Side-chain choices for a minibinder against an EAL domain

A phenylalanine on a helix, with a second phenylalanine next to it and a run of alanines nearby, is the landmark of this site on an EAL domain-containing protein from Arcobacteraceae.

Target sequence: MNLYNEITKKVIQKSFEFFEDKNVEFSINFSISDILEKDVVDFLIQKIYEFDIGYFLTIEITESEGIDNIEEVISFIKIVKNLGVKIAIDDFGTGYSNFSYLVKLQADFIKLDGSIIQEINKTKTAKAVVEAIVFFAQKIGIKTVAEFVSSKEIFETCKELNIDYFQGYWFDEPKNVKELKLKEKE

Starting minibinder, 68 residues: MPRSRRPQVLYIRDAPDGDTVSISIDDPARGLKFDFDIPIEEFLEILKEAESPESFYESLVRAYRRLQ

In silico complex, binder last:
Amino acid sequence: MNLYNEITKKVIQKSFEFFEDKNVEFSINFSISDILEKDVVDFLIQKIYEFDIGYFLTIEITESEGIDNIEEVISFIKIVKNLGVKIAIDDFGTGYSNFSYLVKLQADFIKLDGSIIQEINKTKTAKAVVEAIVFFAQKIGIKTVAEFVSSKEIFETCKELNIDYFQGYWFDEPKNVKELKLKEKE
Amino acid sequence: MPRSRRPQVLYIRDAPDGDTVSISIDDPARGLKFDFDIPIEEFLEILKEAESPESFYESLVRAYRRLQ
């Protein structure tokens, strides 16, 4: 699909121009269509070199899309990680959780979907599912990111469960250009 | 050649009743394909005792067999 690929190339160009020399981490979404299109991948690689920005970039890939094209995704990840880029698997916990797949990808982050995060204090089962995801992430060395942390109560529960990072919580909402916010004081 | 060998898939979701966790397994290599709801207390015990993703998976398969 050429239209989505052109949008992705525009997002790459505009975000790299915006974040150049700002020393802040940011992310962009990549679909399987983007990964499978050599023109898009070559454009990304060229712009990473041109802007020397790979160390600040995280590429987000939806879990379900990656399973059907695992060899292509693995190859892509190897290429961009050699350029300093981090990889996040997005929307984890909404459709299935195959942690053996995640080990093969060597992702840096798992992003827990807001739909389960918002339920974490409402049902014991939502909390239990999140506990399982964090268990697997810790066992395979992947960091967890909670999306749409909409209240202090949810934030405190996520911290109790050892979630590593938080995105889009009520005082630090994301904008049109996605940023990975690391508000943890270390 | 048809793609007869697919990766195993394990879905873990909360159930609407709030007392169970929904498990979906599709494991073509072993000929396993099933869905079941497991009591939350049993799910948490399996998780607590698991030493690896593989042992957790096998414990879920065993739980399915016991609950049938």

That landmark is the target's F136, which lies against binder residues P53 and F56 at the start. All structures and effects here come from computer prediction, not measurement. Each round makes one edit to the working design, the best variant so far, and is compared with it.

Q: What does F56->W do in the binder's second helix?

A: The predicted effect is negative, so F56 stays. The phenylalanine rests against target F136, whereas the tryptophan variant cannot be placed on the target with confidence. The larger double ring may not fit the space available.

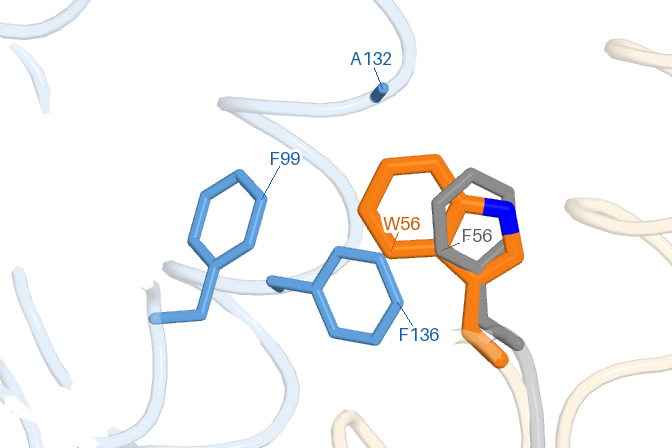
Binder edit F56->W is shown with the old side chain in gray, the new one in orange, and target residues F99, A132 and F136 in blue. In every panel, a dashed line is a polar contact in that particular model; only those that persist from model to model count as bonds in the text.

Q: How does F43->W fare in the binder's first helix?

A: It is predicted to bind worse and is dropped. F43 covers target A128 and A132, but with tryptophan no reliable complex emerges. Alanines let a helix approach closely, which probably leaves little room for extra bulk.

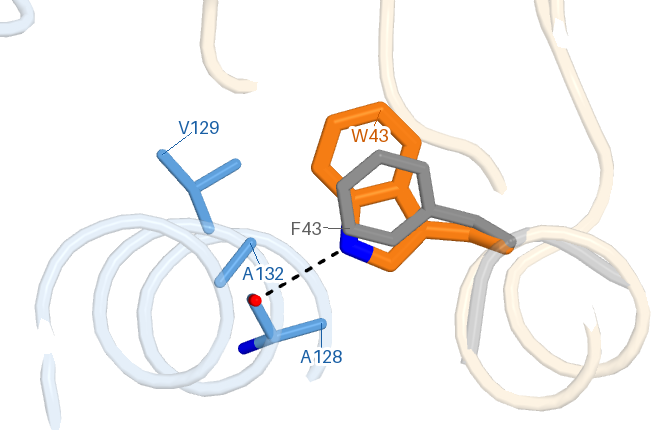
Binder edit F43->W is shown with target A128, V129 and A132.

Q: What follows from P53->Q in the binder's second helix?

A: Predicted binding is worse, and P53 remains. Proline contacts target F136, while glutamine leaves the binder's placement uncertain. A compact nonpolar ring plausibly suits that aromatic surface better than a flexible amide does.

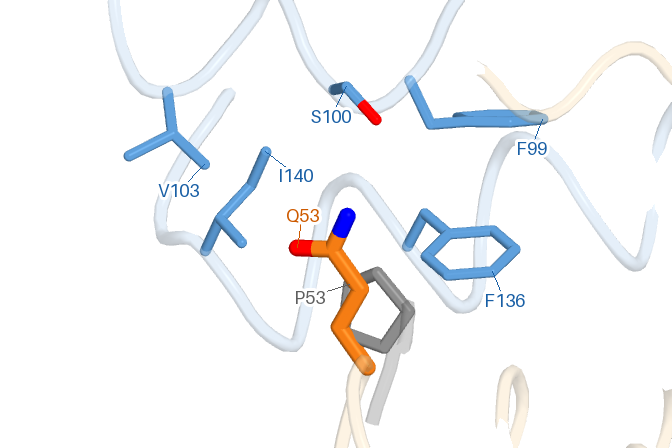
Binder edit P53->Q appears with target F99, S100, V103, F136 and I140.

Q: What about F56->Y in the same helix?

A: This variant is predicted to bind worse and is set aside. The contact with target F136 gives way to a complex too uncertain to interpret. Both tyrosine and tryptophan add size and a polar group, suggesting that this position prefers a smaller, wholly nonpolar ring.

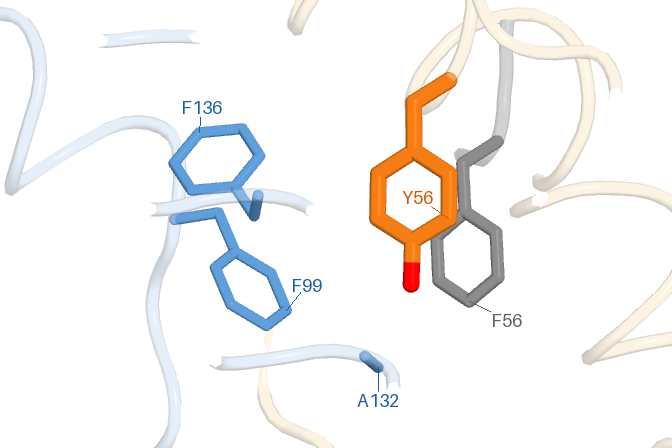
Binder edit F56->Y appears with target F99, A132 and F136.

Q: How does L47->I compare, in the binder's first helix?

A: The predicted effect is negative, so leucine is retained. L47 lies across target E131, A132 and F135, and the isoleucine variant has no dependable docked arrangement. The two residues are the same size, so the likely issue is shape: isoleucine branches next to the backbone and is less comfortable in a helix.

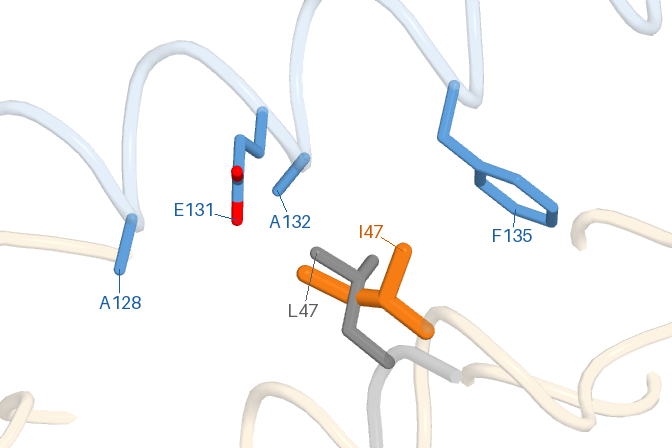
Binder edit L47->I is drawn with target A128, E131, A132 and F135.

Q: What happens with D14->P in the binder's first strand?

A: It is predicted to bind better and enters the working design. Aspartate touches target T125 and A126; proline keeps both and also reaches V129. Elsewhere, the backbone of binder Q8 gains a hydrogen bond to target S100. Replacing a charge with a rigid nonpolar ring may suit this patch and steady the strand.

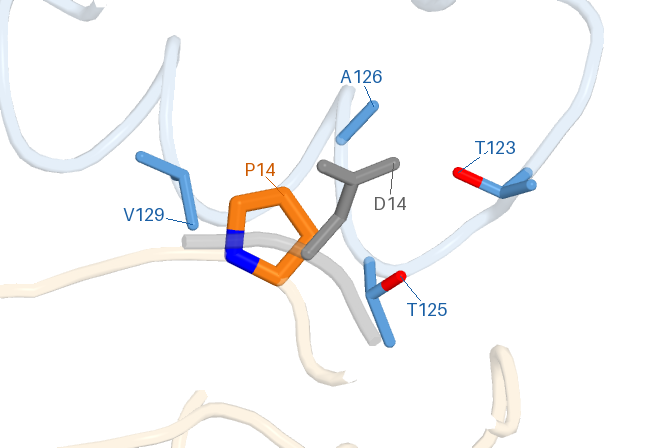
Binder edit D14->P is drawn with target T123, T125, A126 and V129.

Q: What is the effect of I40->V in the binder's first helix?

A: The predicted effect is strongly positive, and V40 is carried forward. Isoleucine contacts target K124, T125 and A128. Valine gives up A128, while binder E41 gains a salt bridge with K124. The shorter side chain may let the helix settle so that those charges can pair.

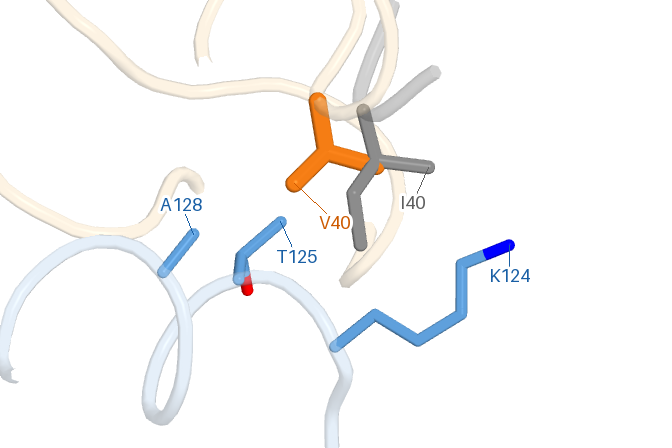
Binder edit I40->V is shown beside target K124, T125 and A128.

Q: How does L10->P fare in the binder's first strand?

A: It is predicted to bind far worse, so L10 stays. Leucine rests on target F99, and its backbone hydrogen-bonds to the F99 backbone and to S100. Proline holds no lasting contact. Binder Q8 and I12 also lose their hydrogen bonds to target S100 and S97, and binder Y11 leaves target N98. Proline lacks a backbone NH, which probably disrupts the strand's pairing with this target loop.

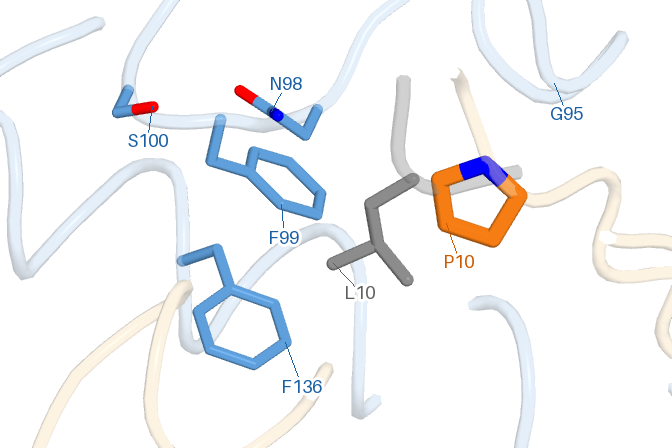
Binder edit L10->P is shown beside target G95, N98, F99, S100 and F136.

Q: What does I12->Y do in that strand?

A: The predicted effect is strongly negative, and the edit is discarded. Isoleucine contacts target F99 and shares a backbone hydrogen bond with S97. Tyrosine instead presses against S97, V129, A132 and I133. Binder V21 gains contact with target V129, as do binder L47 and A50 with target F136. However, binder L10 loses its packing and backbone bond with F99, and Q8 its bond to S100. The large ring seems to displace the strand, at a cost the new packing does not repay.

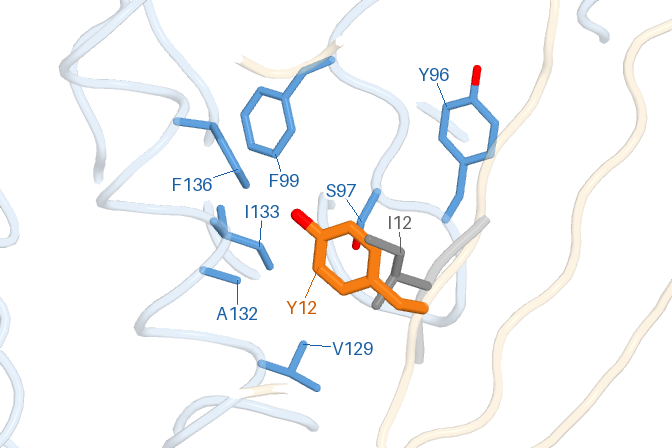
Binder edit I12->Y appears among target residues including S97, F99, V129, A132 and I133.

Q: What comes of D19->Q in a binder loop?

A: The predicted effect is neutral, and D19 remains. Either side chain only grazes target T125, which may explain why removing the charge matters little here.

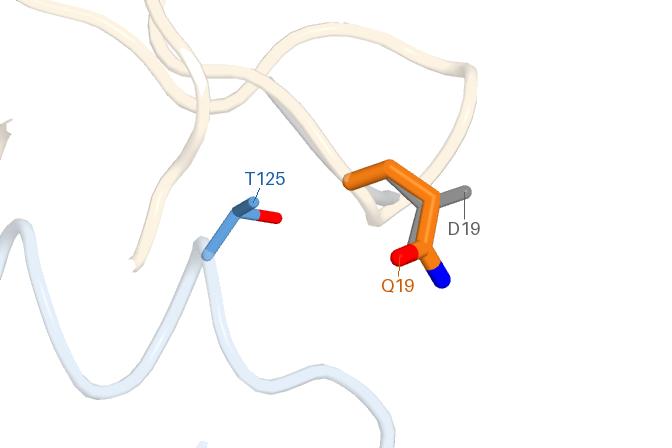
Binder edit D19->Q appears with target T125.

Q: How does Y11->I compare, in the binder's first strand?

A: This variant is predicted to bind better and becomes the working design. Tyrosine contacts target Y96 and N98, while isoleucine keeps only Y96. N98 now hydrogen-bonds to the backbones of binder Q8 and L10 and touches V9. Those backbones lose their bonds to target S100, and binder I12 loses its bond to S97. A smaller, strand-favoring residue may free N98 for a more favorable arrangement, though no one of these shifts can be credited alone.

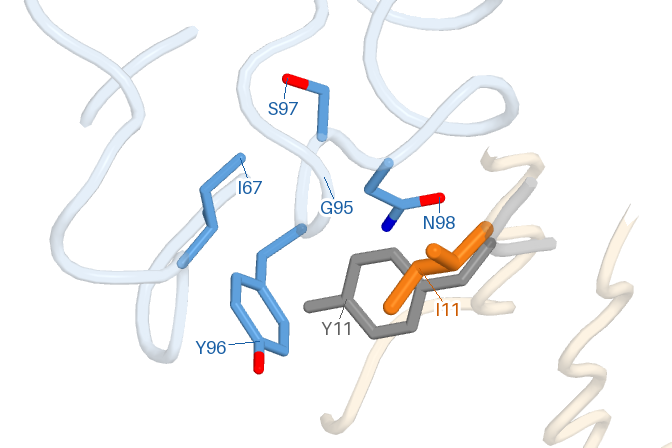
Binder edit Y11->I is drawn with target I67, G95, Y96, S97 and N98.

Q: What follows from E51->Y in a binder loop?

A: Predicted binding is about the same, so E51 stays. Glutamate and tyrosine both merely brush target F135 and K139. An aromatic ring apparently adds little this far out on the rim.

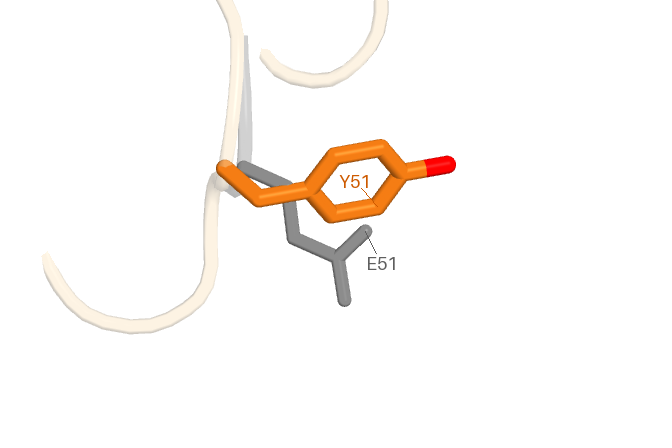
Binder edit E51->Y is shown with no target residue near enough to draw.

Q: What happens with V21->E in the binder's second strand?

A: It is predicted to bind far worse and is dropped. Valine sits against target T125, whereas glutamate yields no trustworthy binding geometry. A plausible cause is the cost of burying a charge without a partner.

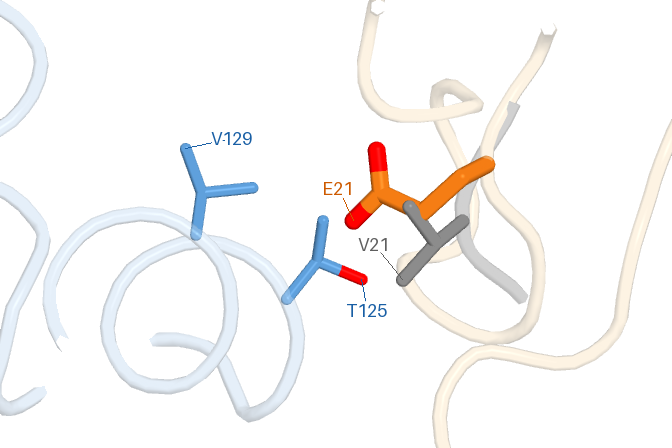
Binder edit V21->E is shown with target T125 and V129.

Q: What does P7->A do in the loop before the binder's first strand?

A: Predicted binding is essentially unchanged, and P7 is retained. Proline only skims target I67 and I70, and alanine makes no persistent contact. That light touch appears to contribute little.

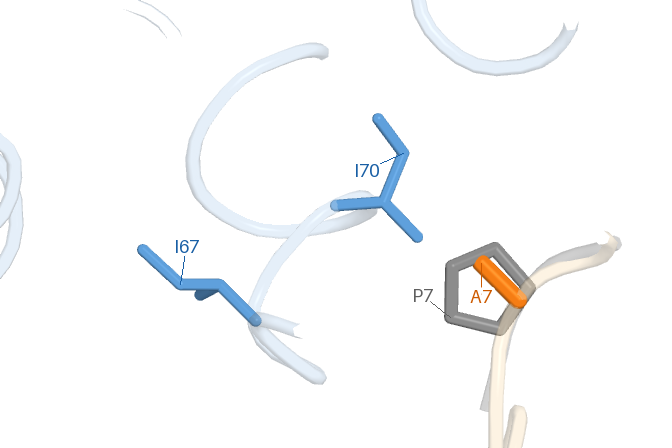
Binder edit P7->A is drawn with target I67 and I70.

Q: How does V21->L fare in the binder's second strand?

A: The predicted effect is neutral, so V21 stays. Leucine contacts target T125 as valine does, although binder L10 loses touch with target F136, and binder P14 with target A126. Together with the glutamate result, this suggests that the position tolerates extra nonpolar bulk more readily than a negative charge.

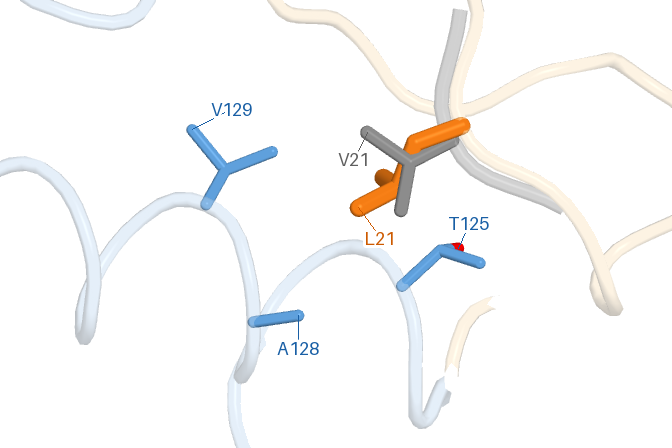
Binder edit V21->L appears with target T125, A128 and V129.

The best design of the series combines D14->P, I40->V and Y11->I. It is predicted to bind far better than the start, and its interface is modelled with confidence.

Final sequence: MPRSRRPQVLIIRPAPDGDTVSISIDDPARGLKFDFDIPVEEFLEILKEAESPESFYESLVRAYRRLQ

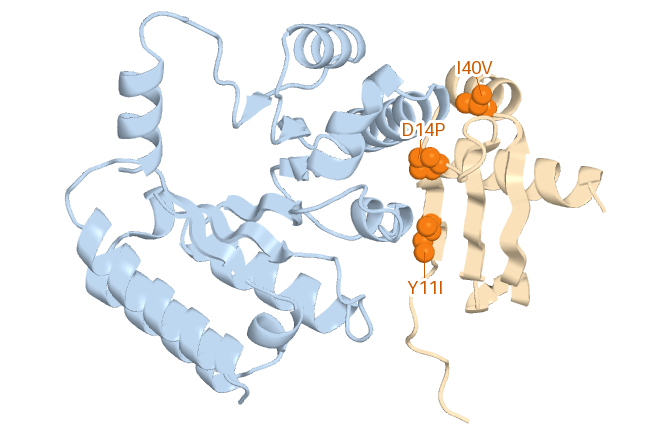
The whole final complex has the target in pale blue and the binder in pale orange, with side chains that differ from the start as orange spheres.

The predictions favor a binder that lays a strand along the target from G95 to S100 and fits nonpolar side chains against the helix from K124 to K139. On the binder's strand, they favor L10 with its backbone free to pair with target F99, isoleucines at 11 and 12, and proline at 14 facing target T125, A126 and V129. Near target T125, they favor valine at binder position 40 and valine or leucine at 21. Further along, binder F43 and L47 cover the alanine-rich surface, while P53 and F56 meet target F136.

The predictions disfavor larger rings at binder positions 43 and 56, isoleucine at 47, glutamine at 53, proline at 10, tyrosine at 12 and a negative charge at 21. Loop positions 7, 19 and 51 tolerate the edits tried, though D19 forms a salt bridge with target K124 in the final model and may be less free to change there.